# Fitting a nanobody to a TIGR04076 family protein

How can a binder grip a surface that mixes aromatic and aliphatic side chains with charged ones? Burying nonpolar groups is favorable when their shapes fit, but a polar group that gives up water needs a new partner. This site, mostly β-strand, on a TIGR04076 family protein from *Nostoc* poses that problem for a nanobody. All structures and outcomes here are computed, not measured.

Target: MGTIKDIQNGDLKCYVTVVDEKGKLYEGVGATFEVCKPEKYVNKKVKMSYGLENVSDCQSSEPCGKTIEEWLITNIEIQE

Starting nanobody: EVQLVESGGGLVQAGGSLRLSCVASGIDFDDFLNAWYRQPPGNERDWVATITSGDTYYADSVKGRFTVSRDNAKNTLYLQMNSLEPEDTATYYCWDLMRNIWGQGTLVTVSS

Co-folded model of the target and the binder:
């Protein structure tokens, strides 16, 4: 459980900044675009859920068909 | 400040078993996702197994042979590998989702 401080839309995935209950800051935690909603989640206390997603592994603007399996935040539940 | 250190790799004959350990410093494994990946020689890093607060997940190639577990009191992630095959030869890496950090890896070599 933690408080979301920032959500940034990236090229291949969303990036989440969260502070846990001990005050530790975690930057750049990967998330799906489905949860990439800063107006909904920033400054909210949340519980996060994770899933294995296929993310593009192409490092150029040309499609290459490569993917890598990566665990991402796939669901965010606002807590009271 | 945060480090993951894998150990337990080595040379083992096909059909054998190994248990890998990943010890964390500066983090708490509670409620967060940890995973094992492996990189076979000359190949890409592949996902192997994942543990969350309530679930474990396995790649199809290791299901039934490998078991991931975590002892949060010791901040240690384990991978029990049974029925090892030569295709399991790889450097095995511990990963922490919340910190997006990797260990240095531990080499497992399975001989026929």
């Amino acid at each position: 459980m933690g408080t979301i401080k920032d959500i940034q839309n990236g090229d291949l995935k969303c990036y989440v900044t969260v502070v846990d209950e001990k005050g530790k800051l975690y930057e750049g935690v990967g998330a799906t675009f489905e949860v990439c909603k800063p107006e909904k989640y920033v400054n909210k206390k949340v519980k996060m859920s994770y899933g294995l997603e296929n993310v593009s592994d192409c490092q150029s603007s040309e499609p290459c068909g490569k993917t890598i399996e990566e665990w991402l935040i796939t669901n965010i539940e606002i807590q009271e | 400040e945060v480090q993951l250190v894998e150990s337990g790799g080595g040379l083992v004959q096909a059909g054998g078993s190994l248990r890998l350990s990943c010890v964390a410093s500066g983090i708490d494994f509670d409620d967060f996702l940890n995973a094992w990946y492996r990189q076979p020689p000359g190949n890409e890093r592949d996902w192997v197994a994942t543990i969350t607060s309530g679930d474990t997940y396995y790649a199809d190639s290791v299901k039934g042979r490998f078991t991931v577990s975590r002892d949060n009191a010791k901040n240690t992630l384990y991978l029990q590998m049974n029925s090892l095959e030569p295709e399991d030869t790889a450097t095995y890496y511990c990963w922490d989702l919340m910190r997006n950090i990797w260990g240095q890896g531990t080499l497992v070599t399975v001989s026929s």

Numbering runs sequentially along each chain, without an antibody scheme. Every edit is to the binder, and each step builds on the best design so far.

## 1. Gly26→Met

Gly26, in CDR1, only grazes the target's Lys24. Would the methionine variant be preferred for engaging the target?

No, the two are predicted to bind about equally. Met26 finds no lasting partner, so its extra bulk apparently adds nothing. Glycine stays.

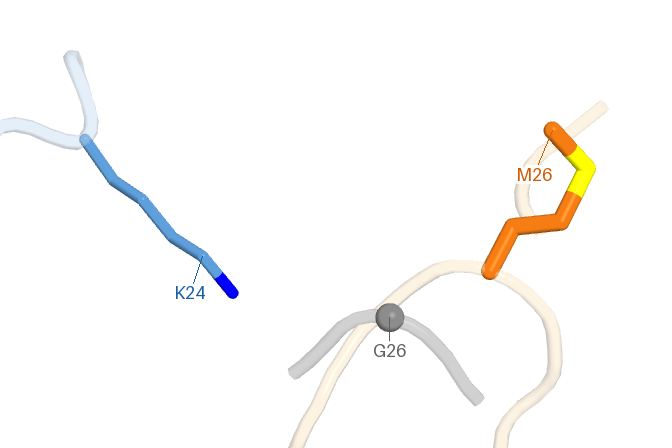
Gly26→Met near Lys24, with the old side chain in gray, the new one in orange and target residues in blue. Throughout, dashed lines are the polar contacts of just the one model drawn; the discussion ignores those that don't recur across predictions.

## 2. Phe32→Trp

Phe32, in CDR1, brushes the target's Tyr26 and Tyr50. A colleague thinks tryptophan would bind more poorly. Do the predictions agree?

No, predicted binding is comparable. Trp32 rests against the target's Met48 and Tyr50, but the closer contact brings no clear benefit. Phenylalanine stays.

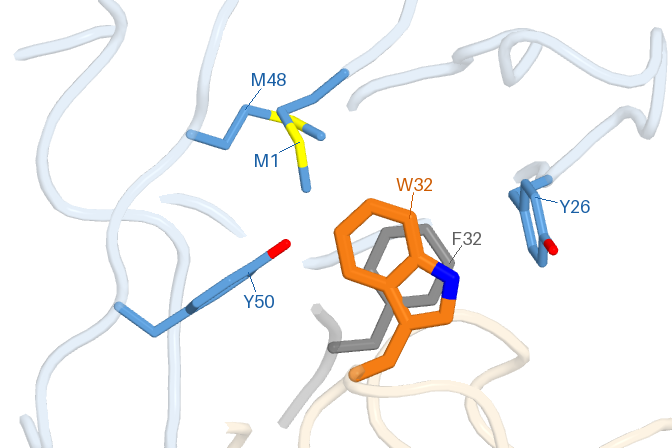
Phe32→Trp with the target's Met1, Tyr26, Met48 and Tyr50.

## 3. Leu97→Phe

Leu97, in CDR3, lies against the target's Tyr50 and Trp71. Does phenylalanine push affinity up or down?

Up, in the prediction, and the edit is kept. Phe97 holds both contacts and also reaches the target's Val29, Leu72 and Ile73. Its broad ring probably fills this hydrophobic patch more completely. Elsewhere, the binder's Phe32 gains contact with the target's Asp20 and Met48, while its Tyr37 loses a hydrogen bond to the target's Glu69 backbone.

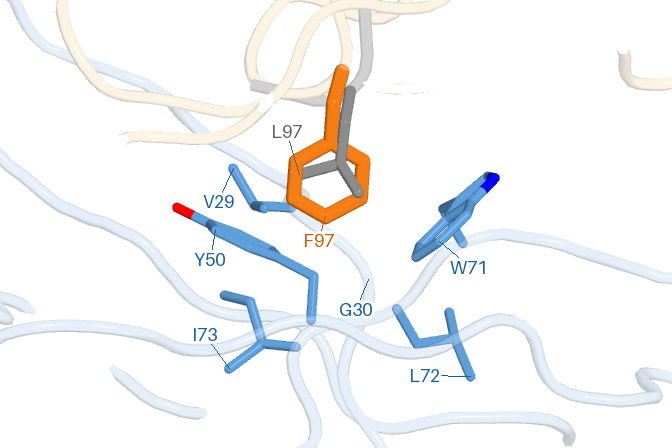
Leu97→Phe among the target's Val29, Tyr50, Trp71, Leu72 and Ile73.

## 4. Leu33→Val

Leu33, in CDR1, also sits against the target's Tyr50 and Trp71. Would ordering the valine variant get you a better binder?

No, a worse one is predicted, so leucine stays. The complex cannot be modelled with confidence, leaving no new contacts to inspect. Valine, shorter and branched nearer the backbone, may fit the two rings less well.

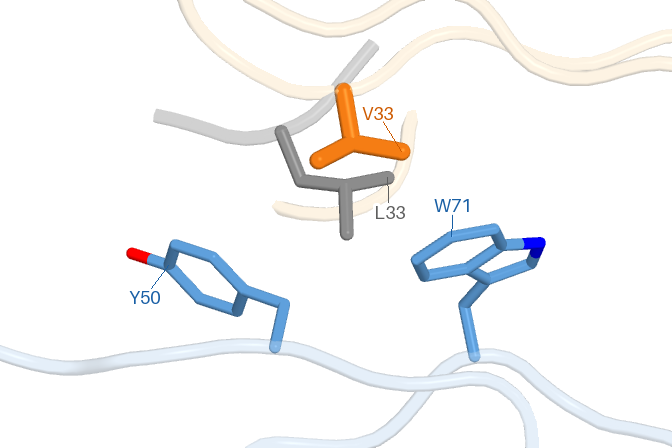
Leu33→Val with the target's Tyr50 and Trp71.

## 5. Thr50→Ile

The binder's Thr50, in CDR2, touches the target's Trp71 and hydrogen-bonds to it. Would isoleucine be preferred here?

Yes, it is predicted to bind far better and is carried forward. Ile50 gives up the hydrogen bond but stays against Trp71, suggesting that nonpolar cover for the ring is worth more than that bond. Other shifts may contribute: the binder's Asp28 meets the target's Lys22, and its Arg99 trades a hydrogen bond to the target's Tyr26 for one to the Leu25 backbone.

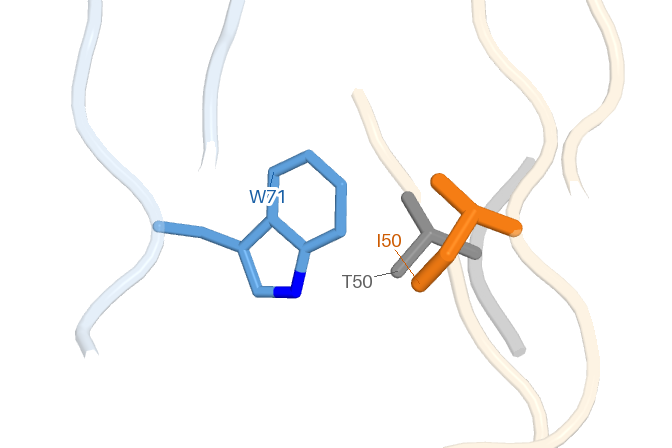
Thr50→Ile beside the target's Trp71.

## 6. Gly54→Asp

Gly54, in CDR2, has no consistent contact with the target. Your colleague expects aspartate to weaken binding. Is that what the predictions say?

Yes, predicted binding is weaker, and glycine stays. Asp54 forms a salt bridge with the target's Lys47, but the Asp28 contact and Arg99 backbone bond gained in step 5 disappear. An exposed salt bridge often earns little because water competes for both charges, and the loop may also need glycine's flexibility.

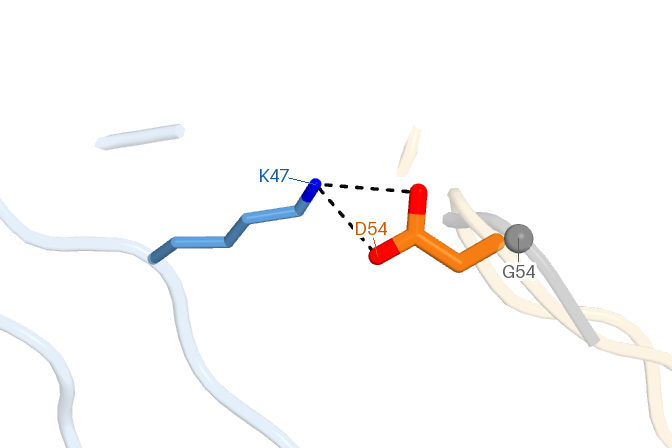
Gly54→Asp beside the target's Lys47.

## 7. Arg99→Gly

Arg99, in CDR3, leans on the target's Tyr26 and hydrogen-bonds to its Leu25 backbone. Which way does glycine move affinity?

Predicted affinity rises, and the edit is kept. Gly99 hardly reaches Tyr26, but the binder's Ile27 now settles against the target's Lys24 and Tyr26. Removing arginine may make room for CDR1. It also removes a positive charge that lay near Lys24 in the starting design.

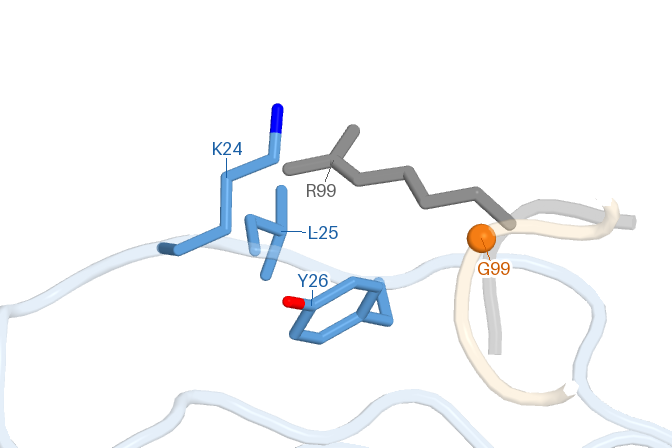
Arg99→Gly with the target's Lys24, Leu25 and Tyr26.

## 8. Asp31→Asn

Asp31, in CDR1, hydrogen-bonds to the backbone of the target's Met1. Would the asparagine variant be a better one to order?

No, it is expected to bind less well, so aspartate stays. Asn31 makes no steady contact, and the binder's neighboring Asp30 loses its own bond to Met1. The side chains are similar in size, so the charged carboxylate may be what secures this stretch of loop.

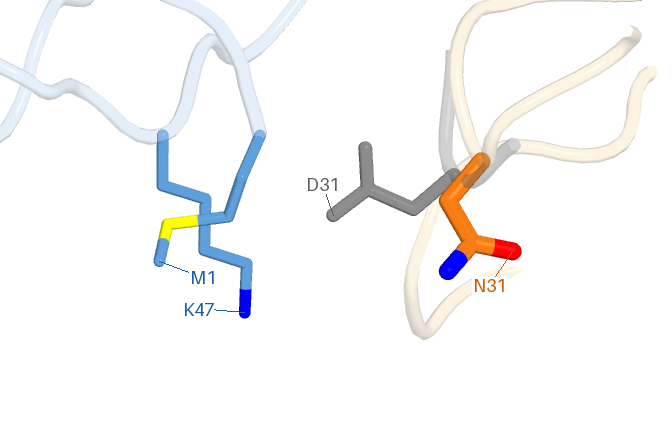
Asp31→Asn with the target's Met1 and Lys47.

## 9. Phe97→Ile

The binder's Phe97 touches the target's Val29, Tyr50, Trp71, Leu72 and Ile73. Would isoleucine be favored over it?

No, the best design so far is predicted to bind far better and is retained. Ile97 reaches only Tyr50 and Trp71, as leucine did, and CDR1 contacts with the target's Lys24 and Met1 are lost. Hydrophobicity alone seems insufficient without the ring's reach.

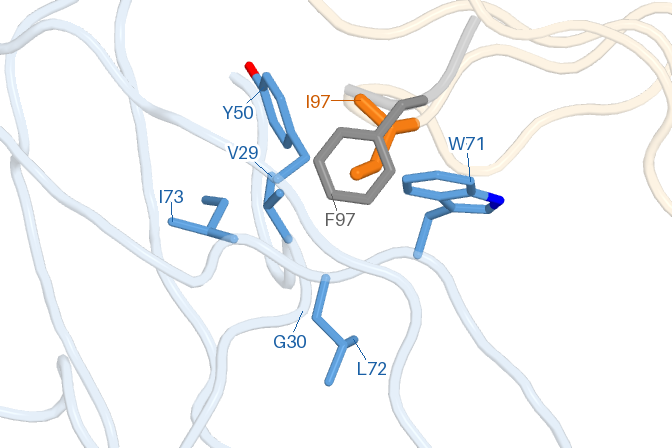
Phe97→Ile among the target's Val29, Tyr50, Trp71, Leu72 and Ile73.

## 10. Leu33→Trp

The binder's Leu33 contacts the target's Tyr50 and Trp71. Your colleague suspects that tryptophan would bind more poorly. Do the predictions bear that out?

Yes, predicted binding is far weaker, and leucine stays. No reliable binding arrangement emerges. The large indole may crowd the space beside the two rings, although there are no modelled contacts to confirm this.

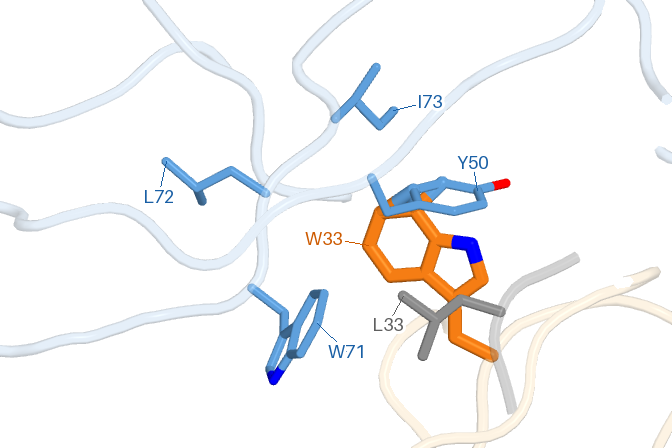
Leu33→Trp with the target's Tyr50, Trp71, Leu72 and Ile73.

## 11. Phe97→Val

The binder's Phe97 spans the target's Val29, Tyr50, Trp71, Leu72 and Ile73. Does valine raise or lower affinity?

It lowers predicted affinity sharply, so phenylalanine stays. The nanobody's placement becomes uncertain. Valine is smaller than either leucine or isoleucine and probably leaves even more of the patch uncovered.

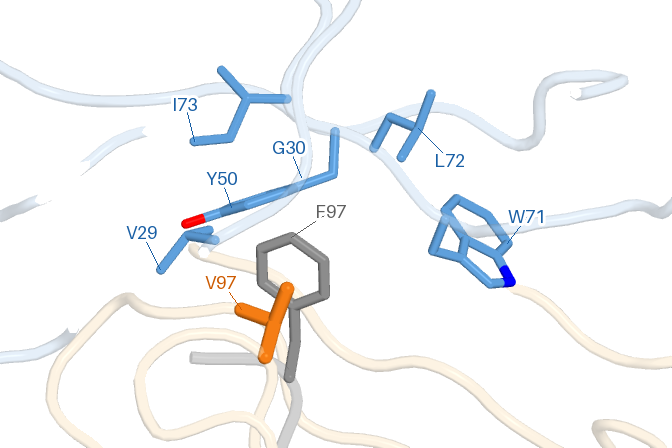
Phe97→Val among the target's Val29, Tyr50, Trp71, Leu72 and Ile73.

## 12. Thr52→Phe

Thr52, in CDR2, rests against the target's Tyr50. Would ordering phenylalanine here give you a better binder?

No, an equivalent one is predicted, and threonine stays. Phe52 keeps the Tyr50 contact and adds the target's Ser49, while the binder's Ile27 slips off the target's Tyr26. There seems to be room for a ring, but no net reward.

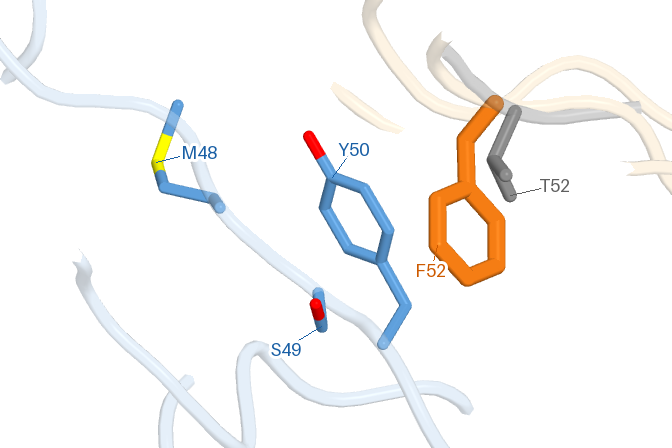
Thr52→Phe with the target's Met48, Ser49 and Tyr50.

## 13. Leu33→Val

Leu33 still lies against the target's Tyr50 and Trp71, but the binder has gained Ile50 and Gly99 since step 4. Would valine be preferred in this setting?

No, it is predicted to bind far worse and is dropped. Again the modelled complex is unreliable. The intervening edits apparently do not make up for valine's different size and shape.

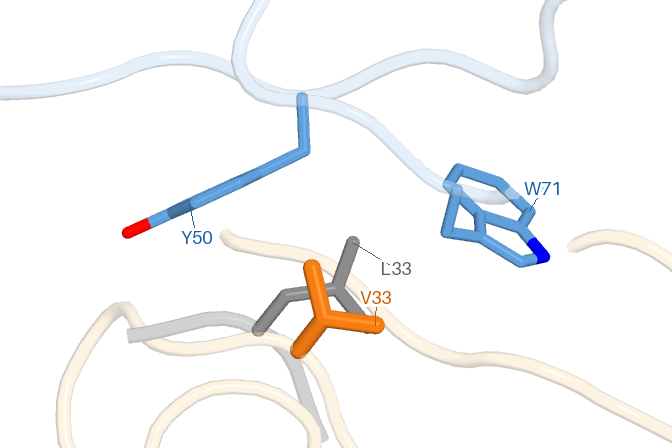
Leu33→Val beside the target's Tyr50 and Trp71.

## 14. Asp31→Pro

The binder's Asp31 makes a hydrogen bond to the target's Met1 backbone. Your colleague thinks proline would bind less well. Do the predictions concur?

Yes, computed binding is weaker, so aspartate stays. Pro31 only skims the target's Met1 and Tyr50. The binder's Asp30 also loses its Met1 bond, and its Ile27 leaves the target's Lys24. Proline may bend the loop, but it shares the lack of a carboxylate with asparagine, which suggests a common cause.

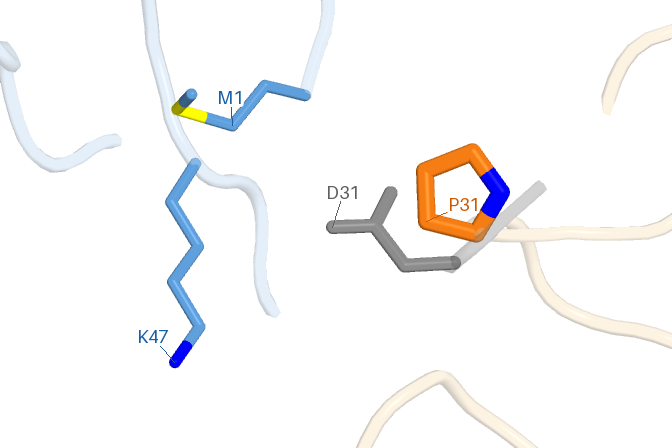
Asp31→Pro with the target's Met1 and Lys47.

## 15. Leu33→Ile

The binder's Leu33 nestles against the target's Tyr50 and Trp71. Does its isomer, isoleucine, send affinity up or down?

Far down, according to the prediction, and leucine stays. The nanobody cannot be placed with confidence. Isoleucine matches leucine in size but branches nearer the backbone. Together with the valine and tryptophan results, this suggests that the position needs leucine's particular shape.

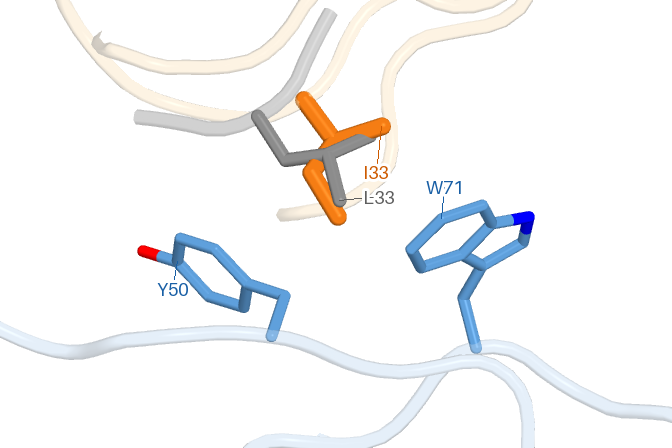
Leu33→Ile with the target's Tyr50 and Trp71.

## 16. Thr52→Ala

The binder's Thr52 touches the target's Tyr50. Would an order for the alanine variant bring a better binder?

No, predicted binding is about the same, and threonine stays. Ala52 still contacts Tyr50. Since alanine, threonine and phenylalanine fare alike, neither bulk nor a hydroxyl seems important here.

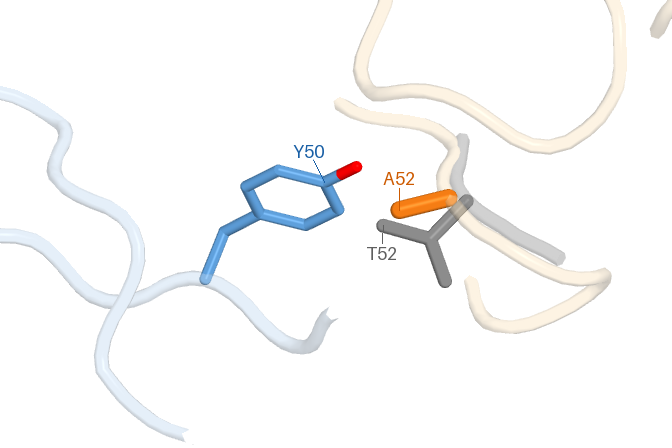
Thr52→Ala beside the target's Tyr50.

## What this target wants from a binder

The best design overall carries Thr50→Ile + Leu97→Phe + Arg99→Gly. It is predicted to bind far better than the starting nanobody, and its interface is modelled with confidence.

Final nanobody: EVQLVESGGGLVQAGGSLRLSCVASGIDFDDFLNAWYRQPPGNERDWVAIITSGDTYYADSVKGRFTVSRDNAKNTLYLQMNSLEPEDTATYYCWDFMGNIWGQGTLVTVSS

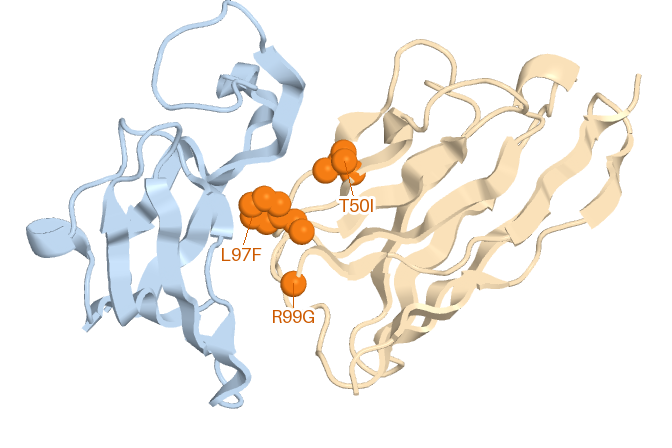
The final complex, with the target in pale blue, the binder in pale orange and the side chains that differ from the start as orange spheres.

Above all, the predictions favor well-fitted nonpolar cover around the target's Tyr50 and Trp71. That means leucine at binder position 33, isoleucine over threonine at 50, and a phenylalanine at 97 that extends to the target's Val29, Leu72 and Ile73. The binder's Trp47 and Trp95 also flank Trp71, and its Met98 covers the target's Val18, Tyr26, Val29 and Met48, though these binder residues were never varied.

Around that core, the predictions favor aspartate at binder position 31, bonded to the target's Met1 backbone, and glycine over arginine at 99. Positions 26, 32 and 52 tolerate the replacements tried without gaining from them.

The predictions argue against aliphatic side chains in place of Phe97, against shrinking, enlarging or rebranching Leu33, against asparagine or proline at 31, and against aspartate at 54 despite its salt bridge.